# Nanobody replacements against Nguyenibacter vanlangensis HypA

The target was the hydrogenase maturation factor HypA from Nguyenibacter vanlangensis.

Target sequence: MHEMSLAENLLALIEEESRKQGFRCVHTVTVAIGVLGPVEPMALQFCFAAVARGTLAHKARLQIETVPANGFCPDCGYTGSVTEWHQDCPRCALANLVVTGGDDFFLTGLEVI

Starting nanobody, numbered sequentially along the chain: QVQLVESGGGLVQAGGSLRLSCAASGRTDGISQMGWFRQAQGKEREFVATINMRNGYTYYTNSVKGRFTISRDDATNTVYLQMNSLKPEDTAIYYCAALLEHWSPSGPYLENEAYWGQGTQVTVSS

Predicted structure:
């Protein structure tokens, strides 16, 4: 499962931060996920809870923030945020938006003890 | 502690339908999400569908969109997975899961816990 591997990687990042900063317990983990990426946020919730069992992040709350992608319409010059692949341009309704970003996954915050 | 009991699995021909049920019991007042995962023999467990128990929003993996519907019974802590147009590729053990959110007994912070059922077999013959 892709979300299981992401949860394992997230835990590894948390453990590395623990070695650097010396905290022993995490109660909140905040991640940012690109809205167009392949990650199902609700699946990641369950996978992280499973992976974190018995670790310093046991029972930690996982907060997920979504990051929109950027769109550009070469026909009318519209620029703005997009939330779907193949979204029509909201200004001219043509199906030709150029989409960049939106596949991010990164740790943005920890609340520790 | 929460117990999850799945039911409704079985053998069905391709193109057929099944309805899975998952009943939650015990300390269920903190359940924020419930959902379904599945595991085919020799494969990793994969996400199927979830429902937010507070606002009713649903999410599905792409391979089941338009064929499967997750729903809940407002009067009980029971969720359903209606599976239509079943394919042999849907053959798996289906697991119910619940995510609980509750205040930590040892501090002023929220905790999340996941609970899993024992699973129910769904077999789709060609």
């Amino acid at each position: 499962m892709h979300e299981m591997s992401l949860a394992e990687n997230l835990l590894a990042l948390i453990e590395e931060e623990s070695r650097k900063q010396g905290f022993r317990c995490v109660h909140t983990v905040t991640v940012a996920i690109g809205v167009l990426g392949p990650v199902e946020p609700m699946a990641l919730q369950f996978c992280f809870a499973a992976v974190a069992r018995g670790t310093l992040a046991h029972k930690a709350r996982l907060q997920i923030e979504t990051v929109p992608a950027n769109g550009f319409c070469p026909d009318c010059g519209y620029t703005g945020s997009v939330t779907e692949w193949h979204q029509d341009c909201p200004r001219c309704a043509l199906a030709n938006l150029v989409v960049t970003g939106g596949d991010d996954f990164f740790l943005t915050g920890l609340e520790v003890i | 502690q929460v117990q999850l009991v799945e039911s409704g699995g079985g053998l069905v021909q391709a193109g057929g339908s099944l309805r899975l049920s998952c009943a939650a019991s015990g300390r269920t007042d903190g359940i924020s999400q419930m959902g379904w995962f599945r595991q085919a023999q020799g494969k990793e467990r994969e996400f199927v569908a979830t429902i937010n128990m507070r606002n009713g929003y649903t999410y599905y993996t792409n391979s089941v969109k338009g064929r499967f519907t997750i729903s809940r019974d407002d009067a009980t802590n029971t969720v359903y997975l209606q599976m239509n147009s079943l394919k042999p590729e849907d053959t798996a053990i289906y697991y119910c899961a619940a995510l609980l959110e509750h205040w930590s007994p040892s501090g002023p912070y929220l905790e999340n816990e996941a609970y899993w059922g024992q699973g129910t077999q769904v077999t789709v013959s060609s």

All structures and effects on binding described here were computed, and none was measured.

## Ala98→Pro

Predicted binding after Ala98→Pro was far weaker than for the starting nanobody, which remained the working design. Ala98, in the binder's CDR3, had only grazed the target's Phe46, and the candidate could not be placed reliably on the target. So small a contact hardly explains the loss. Proline restricts the backbone and removes a hydrogen-bond donor, which may have disturbed the base of the loop.

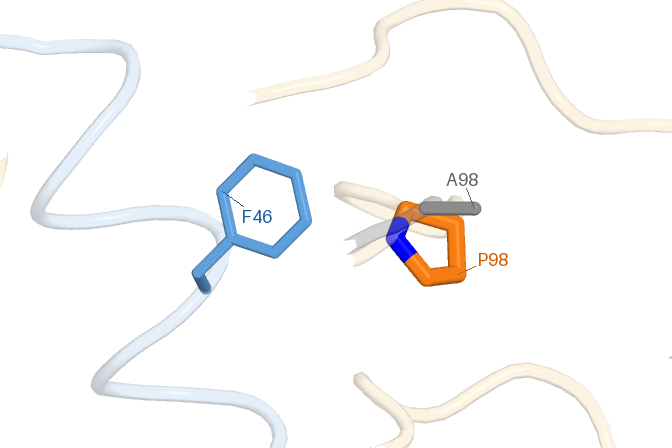
Ala98→Pro laid onto the earlier design's pose near Phe46, with the old side chain gray, the new one orange and target residues blue. These views use one predicted model apiece and draw its polar contacts as dashes; the text goes by what most predictions agree on, which may be fewer bonds.

## Ala114→Asn

The binder with Ala114→Asn was a much weaker predicted hit than the working design. Ala114, also in CDR3, had lightly touched Phe46 and Ala49 on a target helix, while the candidate had no dependable bound structure. Asparagine's amide needs hydrogen-bond partners, and this nonpolar patch probably offered too few to repay the loss of water.

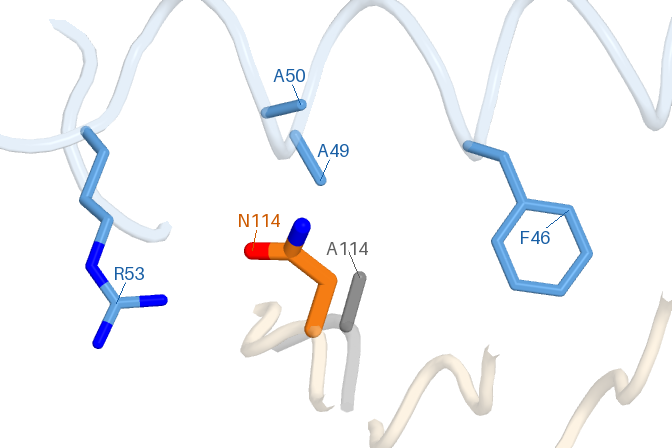
Ala114→Asn with the target's Phe46, Ala49, Ala50 and Arg53.

## Glu101→Tyr

With Glu101→Tyr, interaction with the target was predicted to be strongly disfavoured. The CDR3 glutamate had formed a salt bridge with Arg61 on a target strand. Tyrosine can lie against an arginine but brings no negative charge, and the candidate's position on HypA was uncertain. The charge pair probably mattered, although the added bulk could also have contributed.

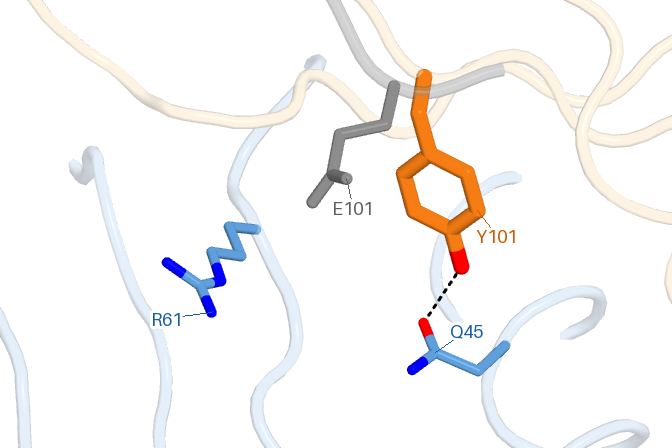
Glu101→Tyr with the target's Gln45 and Arg61.

## Tyr109→Asp

The computed binding call for Tyr109→Asp was a loss, though a milder one than those before it. This CDR3 tyrosine had rested against the target's His27 and Ile113, and no trustworthy pose emerged with aspartate. A short, charged side chain would be a poor substitute for a broad ring covering those residues.

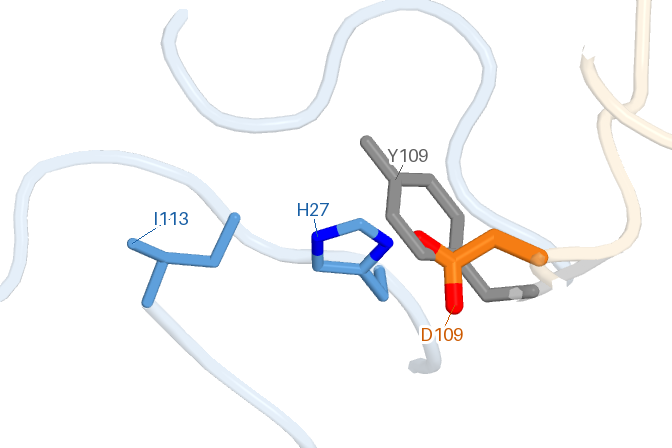
Tyr109→Asp with the target's His27 and Ile113.

## Leu99→Trp

For Leu99→Trp, expected binding was far weaker than the working design's. In CDR3, Leu99 had packed against Gln45 and Phe46 of the target helix. Tryptophan kept the hydrophobic character, yet the candidate did not settle into a clear binding mode. Its large, rigid ring probably could not fit the space that leucine occupied.

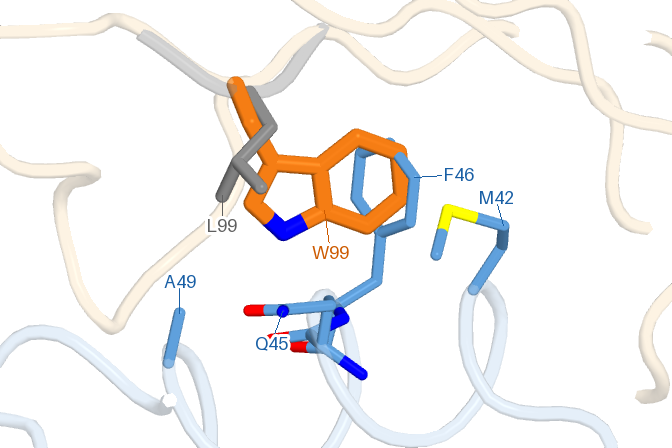
Leu99→Trp laid onto the earlier design's pose, with the target's Met42, Gln45, Phe46 and Ala49.

## Leu99→Ala

Modelled binding after Leu99→Ala was also much weaker, and the complex was poorly defined. Alanine's methyl group was probably too short to reproduce leucine's contacts with the target's Gln45 and Phe46. Together with the tryptophan result, this suggested a site sensitive to both too much and too little volume.

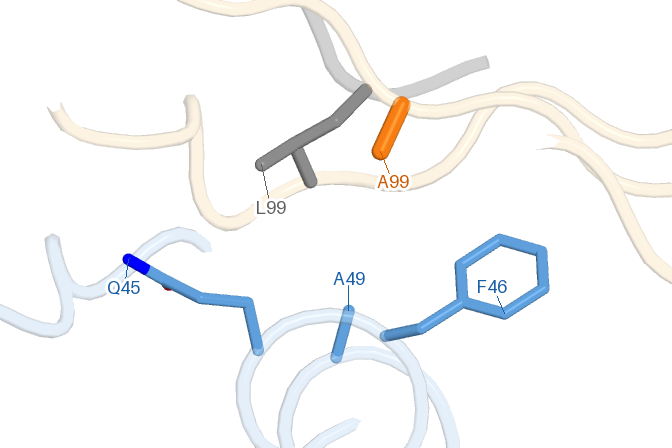
Leu99→Ala with the target's Gln45, Phe46 and Ala49.

## Glu113→Gln

The Glu113→Gln candidate was a far weaker predicted hit than the working design. The binder's Glu113, in CDR3, had lain against Lys59 in a target loop and formed a salt bridge with it. Glutamine has nearly the same size and shape but is neutral, and it yielded no convincing complex. That close comparison pointed to charge as the important property.

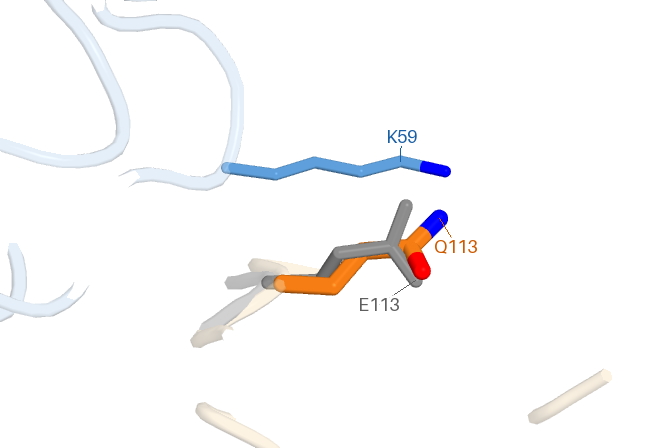
Glu113→Gln with the target's Lys59.

## Asn112→Gly

Under Asn112→Gly, the computed interaction was heavily disfavoured. This CDR3 asparagine had packed against the target's Arg61 and made a backbone-to-backbone hydrogen bond with Lys59. Glycine could in principle keep that bond, but the candidate's placement was unreliable. Removing the side chain may have both cost the Arg61 contact and loosened the backbone that presented the bond.

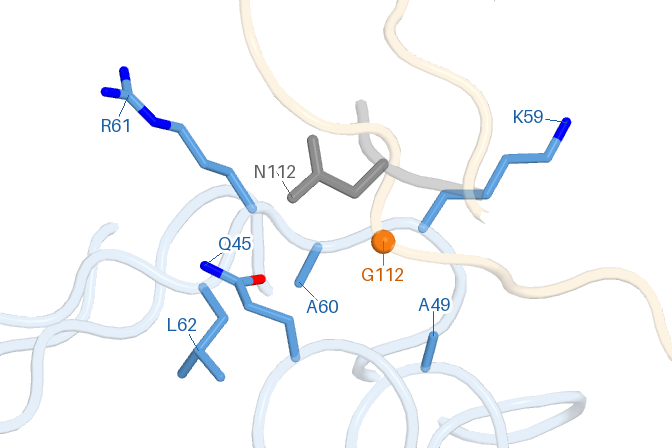
Asn112→Gly with target residues including Lys59, Ala60, Arg61 and Leu62.

## Ala97→Tyr

The predicted call for Ala97→Tyr was a large loss. Ala97, at the start of CDR3, had sat directly against the target's Phe46, and with tyrosine no credible pose was found. Where a methyl group already reached the target, a whole aromatic ring probably crowded it.

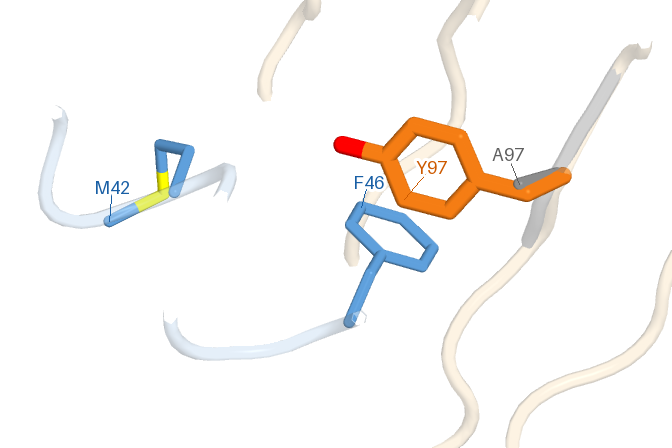
Ala97→Tyr laid onto the earlier design's pose, with the target's Met42 and Phe46.

## Thr50→Trp

Binding with Thr50→Trp was expected to fall far below that of the working design. The CDR2 threonine had packed against the target's Met42 and Phe46, whereas the candidate's orientation remained in doubt. Those nonpolar partners might seem to suit tryptophan, but there was probably too little room for it.

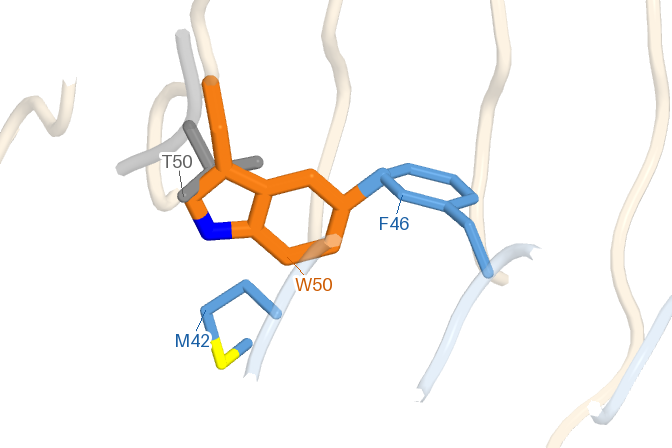
Thr50→Trp with the target's Met42 and Phe46.

## Glu113→Thr

Computed binding after Glu113→Thr was far weaker, again without a well-defined complex. Threonine is shorter than glutamate and cannot form its salt bridge with the target's Lys59. Two differently shaped neutral residues had now fared badly here, strengthening the inference that the negative charge was needed.

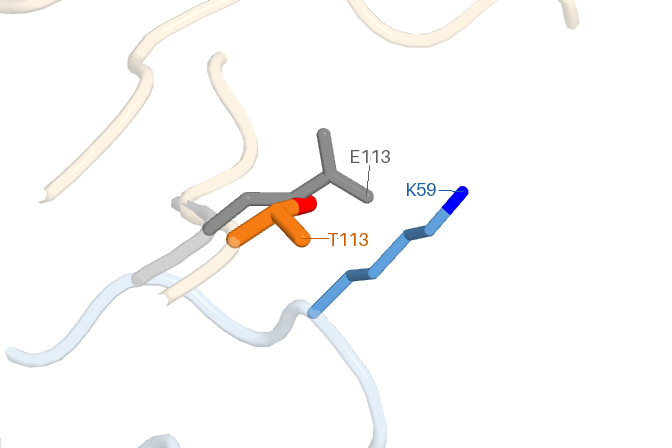
Glu113→Thr with the target's Lys59.

## Leu99→Asp

The binder with Leu99→Asp was predicted to be a much weaker hit, and its position on the target was unresolved. Aspartate is branched like leucine, but would put a carboxylate where hydrocarbon had met the target's Gln45 and Phe46. Burying that charge was probably costly. The working design was still the starting sequence.

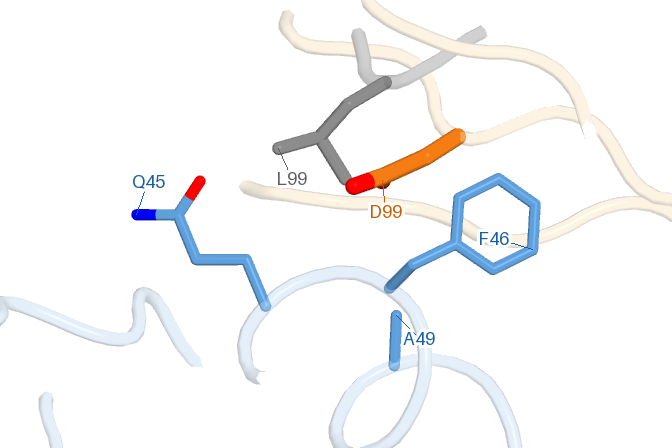
Leu99→Asp with the target's Gln45, Phe46 and Ala49.

## His102→Tyr

With His102→Tyr, the modelled interaction was favoured, and this candidate became the working design. The CDR3 histidine had made no consistent contact with the target, while tyrosine just brushed Lys59. Elsewhere, the binder's framework Phe37 lost its contact with the target's Met1. These small changes did not clearly explain the gain, although the larger ring may have helped support the loop.

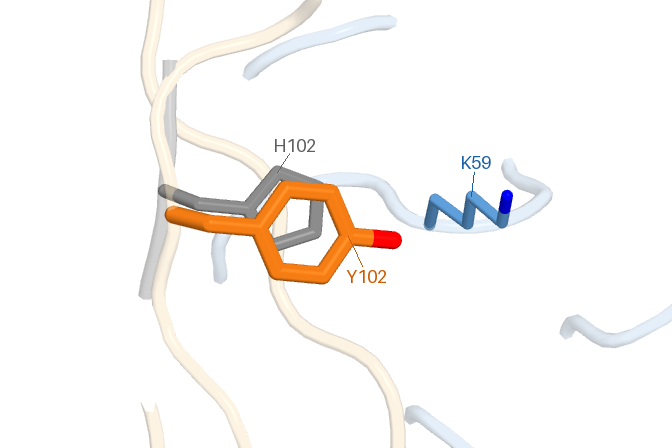
His102→Tyr with the target's Lys59.

## Pro108→Ser

The computed call for Pro108→Ser was a gain, so it joined Tyr102 in the working design. Neither proline nor serine at this CDR3 position touched the target consistently, and the binder's Thr50 lost its contact with the target's Met42. The contacts therefore offered no explanation. Serine's freer backbone may have let the loop position its neighbouring residues more comfortably.

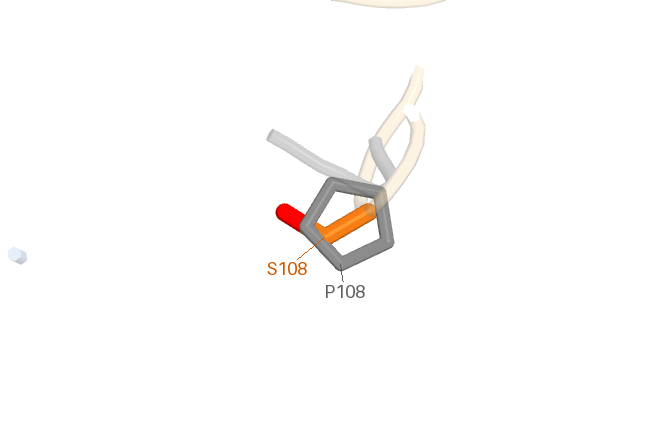
Pro108→Ser, with no target residue close enough to be drawn.

## Leu99→Val

For Leu99→Val, expected binding was far weaker than that of the updated working design, so leucine stayed. It had still been packing against the target's Phe46, and valine gave no secure pose. Valine is hydrophobic but shorter, and branches closer to the backbone. With tryptophan, alanine and aspartate also disfavoured, the position seemed to need leucine's reach and shape as well as its nonpolar character.

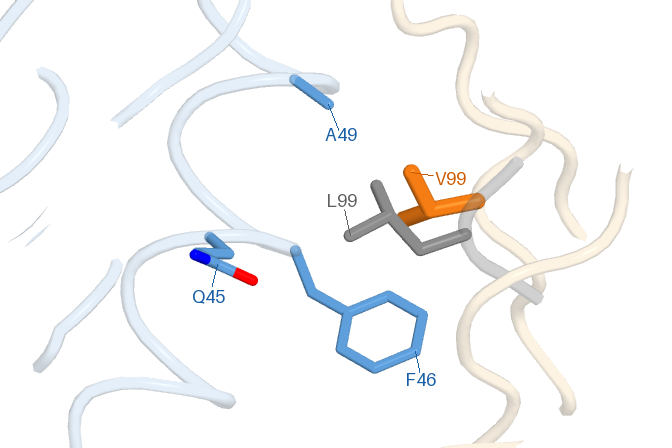
Leu99→Val with the target's Gln45, Phe46 and Ala49.

## Ala114→Ile

Predicted binding after Ala114→Ile was far stronger, and the replacement was kept. In the working design, Ala114 had made a backbone hydrogen bond with the target's Arg53. Isoleucine instead packed against Phe46, Ala49 and Ala50. It is similar in size to the disfavoured asparagine, so the gain probably came from covering this helical patch with a nonpolar side chain.

Other contacts shifted too. The binder's Gln33, in CDR1, moved its hydrogen bond from the target's Gln45 to the backbone of Met42. In the framework, Phe37 gained a contact with the target's Met4 while Glu44 lost one, and Phe47 exchanged the target's Glu40 for Glu3. Some of the benefit may have come from this adjustment.

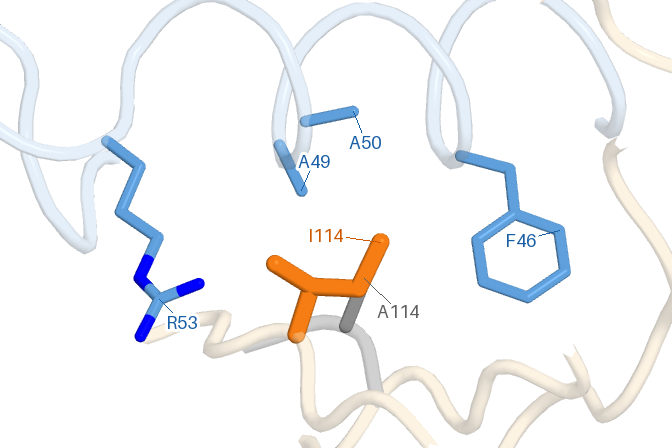
Ala114→Ile with the target's Phe46, Ala49, Ala50 and Arg53.

## The resulting design

The best design carried His102→Tyr, Pro108→Ser and Ala114→Ile. Its interface was modelled with confidence, and its predicted binding was far stronger than that of the starting nanobody.

Final sequence: QVQLVESGGGLVQAGGSLRLSCAASGRTDGISQMGWFRQAQGKEREFVATINMRNGYTYYTNSVKGRFTISRDDATNTVYLQMNSLKPEDTAIYYCAALLEYWSPSGSYLENEIYWGQGTQVTVSS

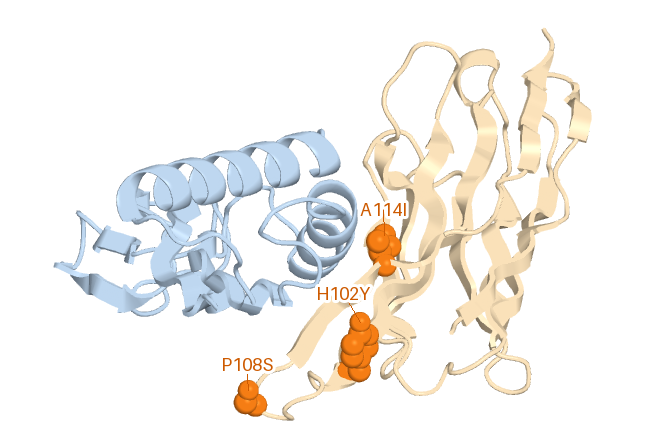
The whole final complex, with the target pale blue, the binder pale orange and the side chains that differ from the start as orange spheres.

## What HypA wants from a binder

The predictions favoured closely fitted, largely nonpolar packing on the target helix running from Met42 to Ala50, centred on Phe46. On the binder, that meant small residues at Ala97 and Thr50, leucine at 99, and a larger hydrophobic residue, isoleucine, at 114. The binder's Gln33, Phe37, Phe47, Tyr57, Tyr59 and Trp116 also contacted this helix but were never varied.

Beside the helix, the predictions favoured acidic partners for the target's basic residues, with the binder's Glu101 facing Arg61 and Glu113 facing Lys59. They also supported keeping Asn112 against those two residues and the Tyr109 ring against the target's His27. Tyr102 and Ser108 were preferred despite little or no direct contact, possibly through loop shape.

The modelled outcomes argued against bulky aromatics at binder positions 50, 97 and 99, shorter or charged residues at 99, and a polar amide at 114. They equally disfavoured neutralising either salt bridge, aspartate at 109, and proline at 98 or glycine at 112.